Biochemist: The target is the bacterial protein ApaG: MTDETVYERTTEGITVRVLPIFLDEQSEPERGHYLWAYQVLIVNRGARTVQLMRRHWIVTDAFGRVQEVEGEGVVGEQPILAPGAQFDYTSGTPLPTPSGFMGGSYLMRDDTGRELTVAIPTFSLNSPESAGHLH

The starting nanobody, numbered sequentially along its chain, is: QVKLQESGGGLVQPGGSLRLSCASSVPIFSRNLVGWYRQAPGKQRELVAGIFSEERINYADSVKGRFTISRDDAKNTVFLQMNSLTTEDTAVYYCNALQIRGGSNKNYWGQGTQVTVSS

Structural biologist: All the structures and binding effects here come from a prediction model, and none from laboratory measurement.

Biochemist: The first candidate is S53T, in the binder's CDR2, where the serine rests against target Glu25. What happens?

Structural biologist: It ranks about the same, so the starting design remains the running best. Threonine keeps that contact and reaches target Leu23, but its extra methyl group makes no clear difference here.

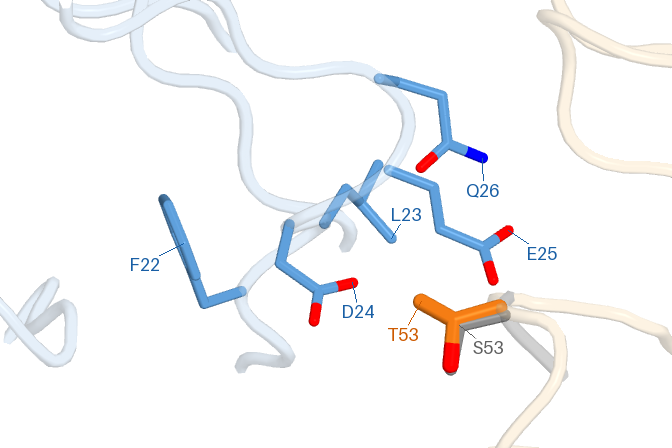
S53T near target Leu23 and Glu25, with the old side chain gray, the new one orange and target residues blue. Each close-up shows one of several predicted models, with close polar atoms joined by dashes; the text goes by what most predictions agree on, which may be fewer bonds.

Biochemist: Next come F52L and E54W in CDR2, with G103R in CDR3. What do the original residues touch?

Structural biologist: Phe52 lies against target Ile21, Leu23, Ala37, Gln39 and Thr90. Glu54 hydrogen-bonds through its backbone to target Glu25, despite their like charges, and Gly103 grazes target Val69. Predicted affinity is far lower. The binder docks differently, with Leu52 on target Gly92 and Pro94, Trp54 on Val75 and Gly76, and Arg103 paired with Glu4. Losing the broad aromatic contact may contribute, but no mutation is isolated.

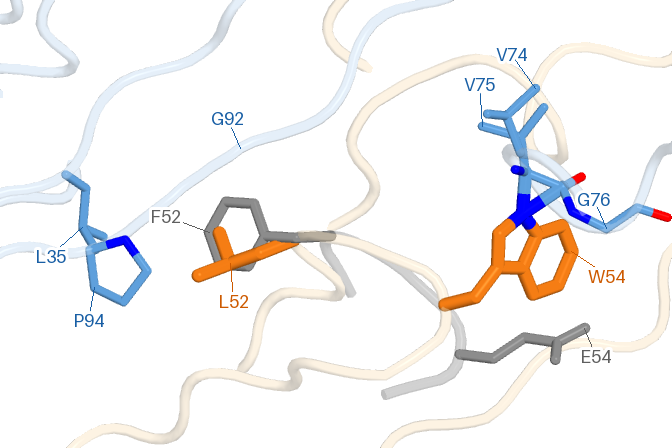
F52L and E54W with target Val75, Gly76, Gly92 and Pro94, the old binder laid onto the new pose.

Biochemist: What about S53P, replacing the serine beside target Glu25?

Structural biologist: That is expected to hurt. The pose changes, putting the proline against target Ser91. Proline restricts the backbone and lacks an amide hydrogen, so it may distort CDR2.

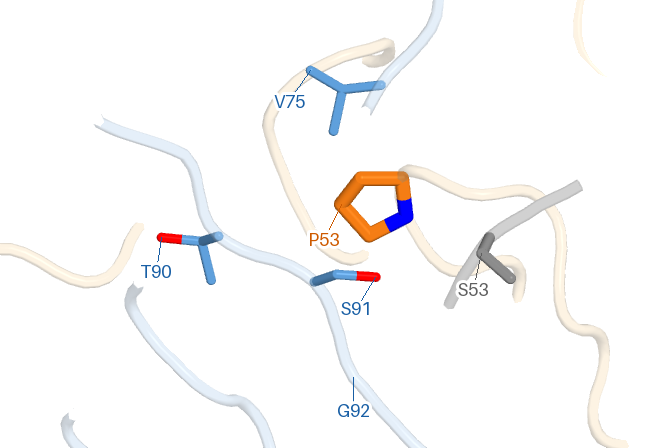
S53P near target Ser91, the old binder laid onto the new pose.

Biochemist: And F52M alone, at the ring that covers target Ile21, Leu23 and Ala37?

Structural biologist: Predicted affinity is essentially unchanged, and we keep phenylalanine. Methionine reproduces all its contacts, although the binder's Glu54 loses its backbone hydrogen bond. A long, flexible hydrophobic side chain can apparently cover this patch as well as a ring.

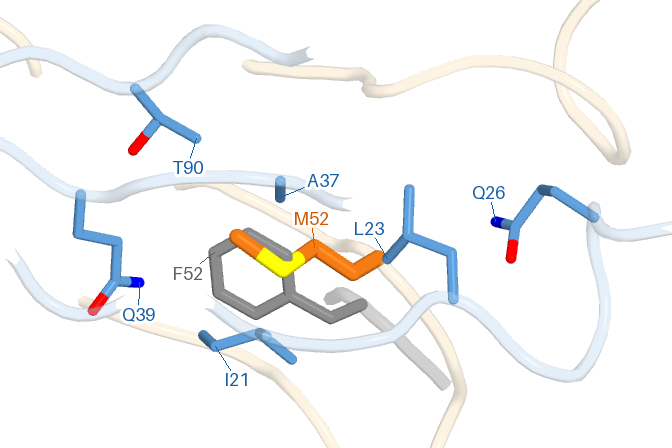
F52M among target Ile21, Leu23, Ala37, Gln39 and Thr90.

Biochemist: Now E54K and N58L in CDR2, plus N105D in CDR3.

Structural biologist: Glu54 sits near the like-charged target Glu25, Asn58 brushes target Gln39, and Asn105 hydrogen-bonds to target Ser91 and the Gly92 backbone. This candidate ranks better and becomes the running best. Asp105 keeps both bonds, Leu58 settles on target Leu19 and Ile21, and Lys54 only skims Glu25. Relieving charge repulsion and covering hydrophobic strand residues are both plausible reasons, though I can't divide the credit.

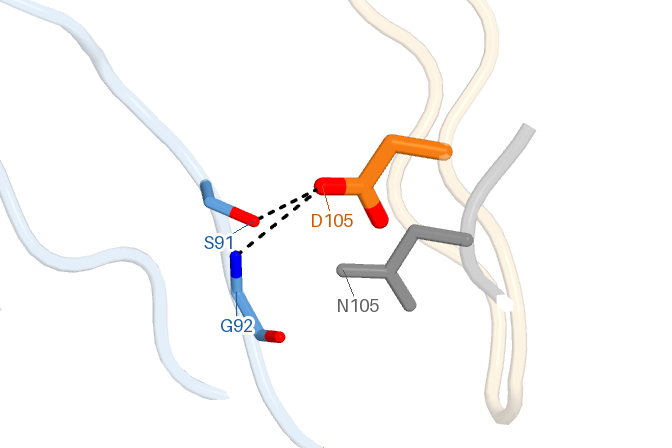
N105D beside target Ser91 and Gly92.

Biochemist: How do N32D and L33I in CDR1 fare, together with Y59R in CDR2?

Structural biologist: Asn32 hardly reaches target Gln26, Leu33 leans on target Leu23, and Tyr59 has no lasting contact. By the score it is a tie, so none is kept. Each replacement behaves like its predecessor, which probably explains it. The binder's Asp105 loses its bond to target Ser91 without evident cost.

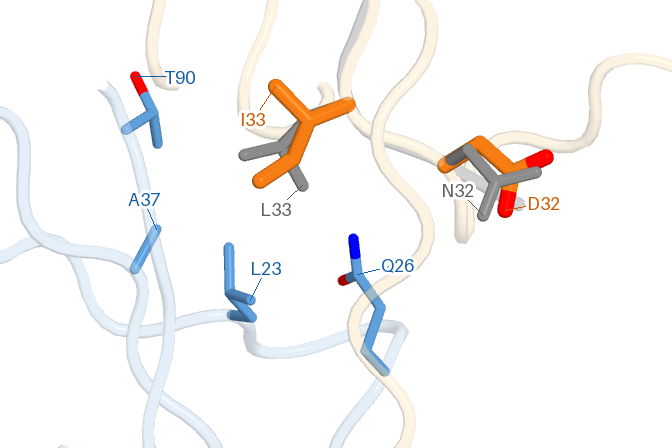
L33I and N32D near target Leu23 and Gln26.

Biochemist: Then L58F with Y59K, where Leu58 covers target Leu19 and Ile21 and Tyr59 stays clear of the target?

Structural biologist: The pair is predicted to diminish binding sharply. Phe58 lies against target Gln39 instead of those two hydrophobic residues, and Lys59 finds no partner. I suspect the ring fits the patch poorly, though the lysine could contribute.

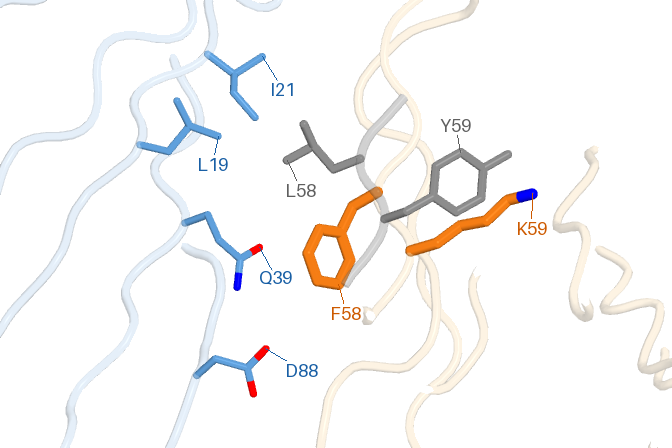
L58F and Y59K with target Leu19, Ile21 and Gln39.

Biochemist: Here is S53T again, on the current running best. The serine now only brushes target Asp24 and Glu25.

Structural biologist: This time it is expected to help, and it is carried forward. Threonine packs against target Leu23, presumably through its methyl group. It made that contact before with no clear benefit, so its value seems to depend on the surrounding residues.

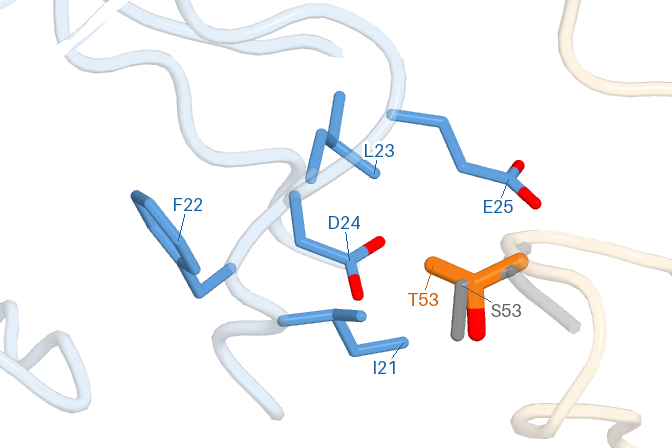
S53T beside target Leu23, Asp24 and Glu25.

Biochemist: Take N32K, L33I and T53F. Asn32 grazes target Gln26, while Leu33 and Thr53 both touch target Leu23.

Structural biologist: That candidate is far inferior by the score. Lys32 remains peripheral, and Phe53 reaches target Leu23 and Gln26, but Ile33 leaves Leu23. The binder's Phe52 also loses target Ala37, and Leu58 loses Ile21. Since Ile33 was tolerated earlier, crowding by the new ring is a reasonable but unproven explanation.

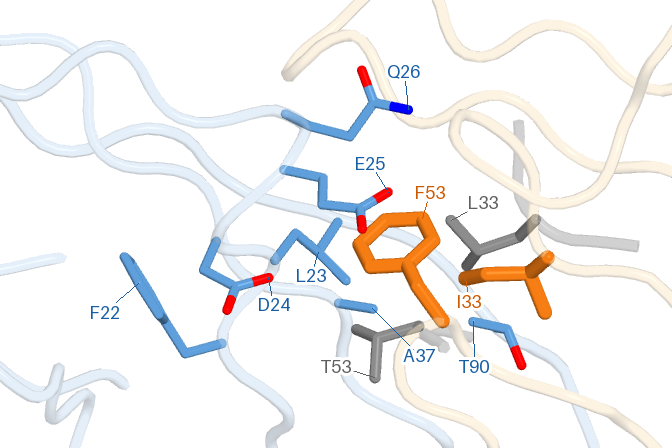
T53F and L33I with target Leu23, Gln26, Ala37 and Thr90.

Biochemist: What do I100L and G102W do in CDR3?

Structural biologist: Ile100 contacts target Leu35, Ala37 and Gly92, and Gly102 just grazes target Pro94. Predicted affinity is higher, giving a new running best. Leu100 trades Leu35 for Leu23, while Trp102 spreads over target His33, Pro94 and Leu95. The indole probably buries surface that glycine left open, though the leucine may share the credit. Elsewhere, the binder's Lys54 gains a salt bridge to target Glu25 and Arg31 gains hydrogen bonds to Glu25 and Gln26, while Thr53 and Leu58 give up Leu23 and Ile21, respectively.

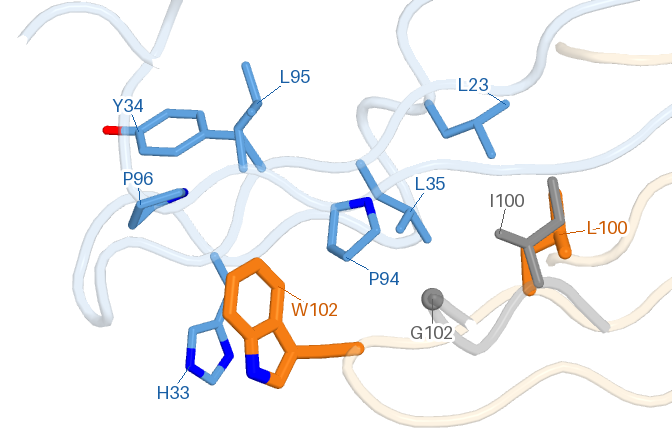
I100L and G102W with target Leu23, His33, Leu35, Pro94 and Leu95.

Biochemist: Next is L58Y with R101Y. Leu58 rests on target Leu19, and CDR3's Arg101 lightly touches target Gln26 and Leu35.

Structural biologist: It ranks far worse. Tyr58 leaves Leu19 and scarcely reaches target Gln39, and Tyr101 only brushes Leu35. This echoes Phe58 and suggests that rings suit position 58 poorly, although each came with a second mutation.

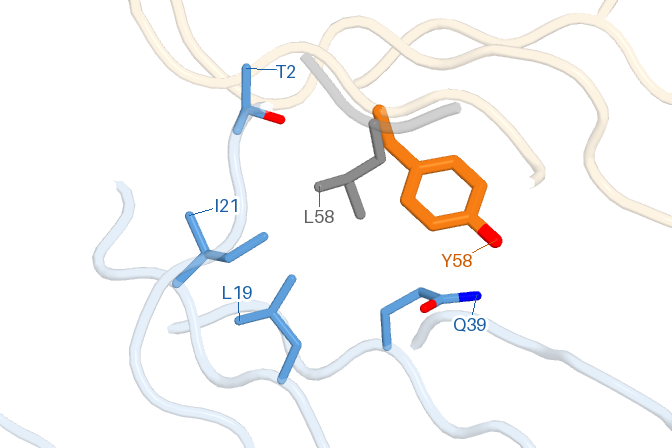
L58Y near target Leu19, Ile21 and Gln39.

Biochemist: And F52H with K54P? Phe52 covers target Ile21, Ala37 and Thr90, and Lys54 pairs with target Glu25.

Structural biologist: They are expected to hurt greatly. No reliable docking emerges, so I can't describe new contacts. Histidine is more polar than phenylalanine, and proline removes the positive charge while constraining the loop; either could be responsible.

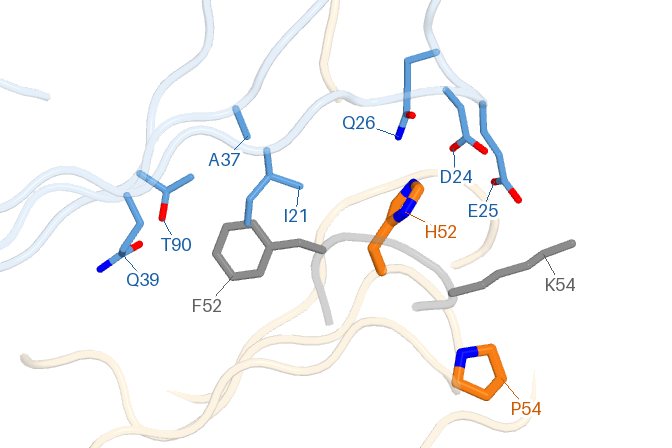
F52H and K54P laid onto the earlier design's pose, near target Ile21, Glu25, Ala37 and Thr90.

Biochemist: Consider L33I with the CDR3 mutations L98G and L100N.

Structural biologist: Leu33 touches target Leu23, Leu98 sits on Thr90, and Leu100 spans Leu23, Ala37 and Gly92. Predicted affinity is much lower. Ile33 holds its contact, but Gly98 makes no stable one and Asn100 lies against target Ser91. The binder's Arg31 hydrogen bonds and Lys54 salt bridge disappear too. Stripping two hydrophobic side chains from the middle of the interface is the likely cause.

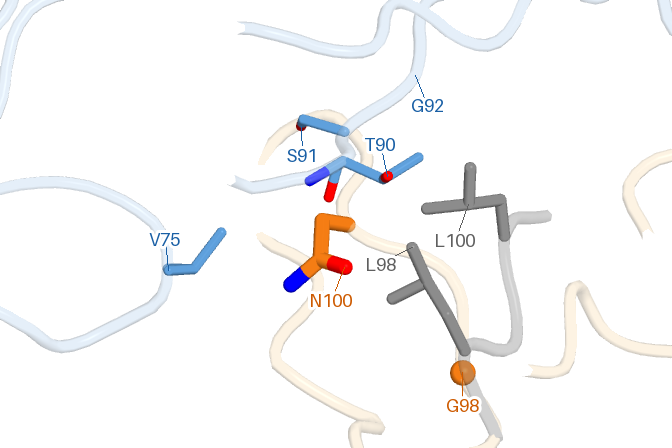
L100N and L98G near target Thr90, Ser91 and Gly92, the old binder laid onto the new pose.

Biochemist: What about R56F on its own, in CDR2?

Structural biologist: Arg56 lies along target Ile21 and Glu4, forming a salt bridge with the latter. The mutation is predicted to diminish binding greatly. The pose shifts, Phe56 lands on target Pro94, and the binder's Leu100 and Trp102 each lose a contact. Arginine offers both a hydrocarbon stretch and a charged tip, a combination that seems to hold the binder in place.

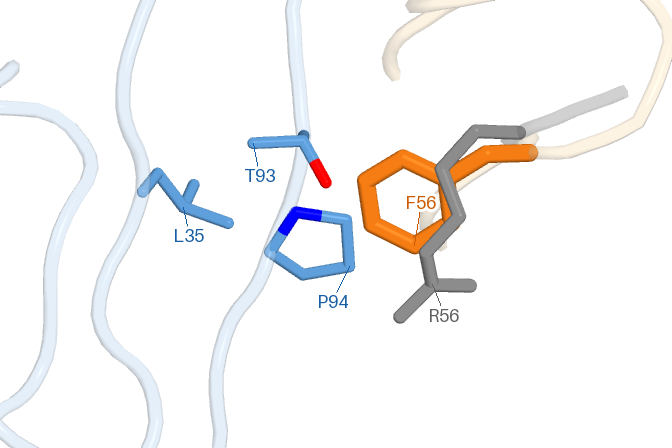
R56F near target Leu35, Thr93 and Pro94, the old binder laid onto the new pose.

Biochemist: And L33V, shortening the side chain that meets target Leu23?

Structural biologist: It ranks level with the running best, so leucine stays. Valine still reaches Leu23, suggesting that a smaller branched hydrophobic residue is enough here.

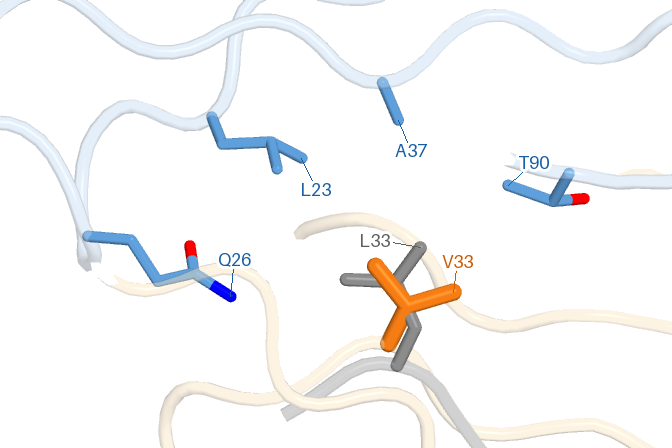
L33V with target Leu23, Gln26, Ala37 and Thr90.

Biochemist: Now R31Y in CDR1, with W102T.

Structural biologist: Arg31 hydrogen-bonds to the backbone of target Glu25 and, through its own backbone, to Gln26. Trp102 covers target His33, Pro94 and Leu95. By the score, the candidate is greatly inferior. Tyr31 merely skims Gln26, Thr102 has no persistent contact, and the binder's Leu33 and Leu100 both leave target Leu23. Two separate holds are lost together, and either loss may matter.

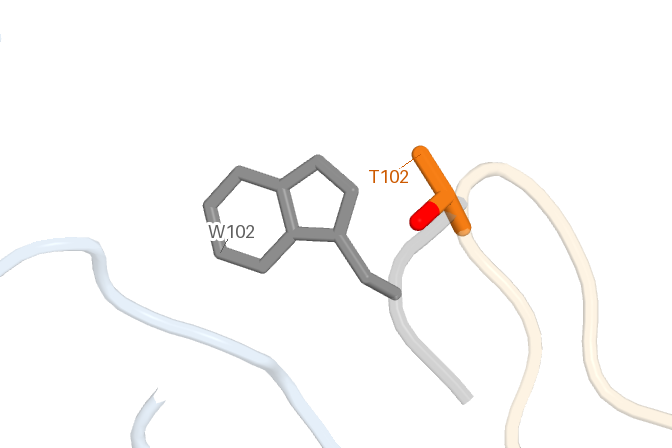
W102T, the old binder laid onto the new pose, with no target residue near enough to draw.

Biochemist: How about L33S, L98R and R101H? Leu33 meets target Leu23, Leu98 meets Thr90, and Arg101 brushes Gln26 and Leu35.

Structural biologist: This ranks much worse. Ser33 hardly reaches Leu23, His101 stays marginal, and the binder's Leu100 loses target Ala37. Arg98 does hydrogen-bond to target Ser91 and the Thr90 backbone, but those bonds apparently cannot make up for the lost hydrophobic packing.

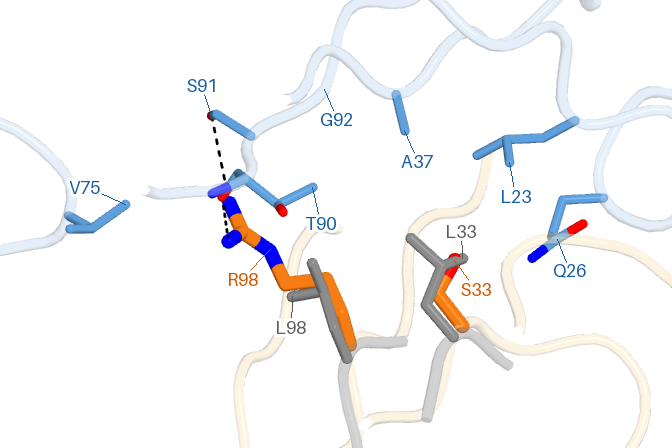
L98R and L33S with target Leu23, Thr90 and Ser91.

Biochemist: Which design is best overall?

Structural biologist: The one carrying S53T, E54K, N58L, I100L, G102W and N105D. It ranks far better than the start, and its interface is confidently predicted. Its sequence is: QVKLQESGGGLVQPGGSLRLSCASSVPIFSRNLVGWYRQAPGKQRELVAGIFTKERILYADSVKGRFTISRDDAKNTVFLQMNSLTTEDTAVYYCNALQLRWGSDKNYWGQGTQVTVSS

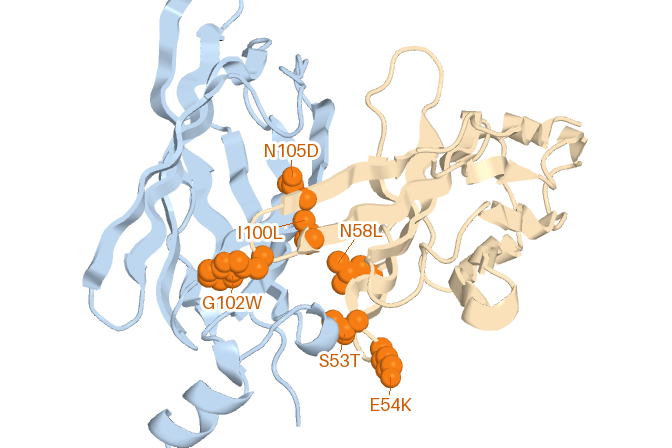
The final complex, with the target pale blue, the binder pale orange and side chains that differ from the start as orange spheres.

Biochemist: So what does this target want from a binder?

Structural biologist: The predictions favor hydrophobic coverage of the target's strands, from Leu19, Ile21 and Leu23 across to Ala37 and Thr90. On the binder, that means phenylalanine or possibly methionine at 52, a branched aliphatic residue at 33, and leucines at 58, 98 and 100. Trp102 extends the coverage to target His33, Pro94 and Leu95, and threonine suits position 53.

At the acidic edges they favor positive residues: Arg56 against target Glu4, and Lys54 and Arg31 by Glu25. The binder's framework residues Gln44 and Leu47 add hydrogen bonds to target Ile80 and Asp88, though neither was varied.

The clearest things to avoid are proline at 53 and trading Arg56 for phenylalanine. With less certainty, because the mutations came in groups, the predictions also disfavor rings at 53 or 58, proline at 54, shrinking Trp102, and putting polar residues or glycine in the central hydrophobic positions.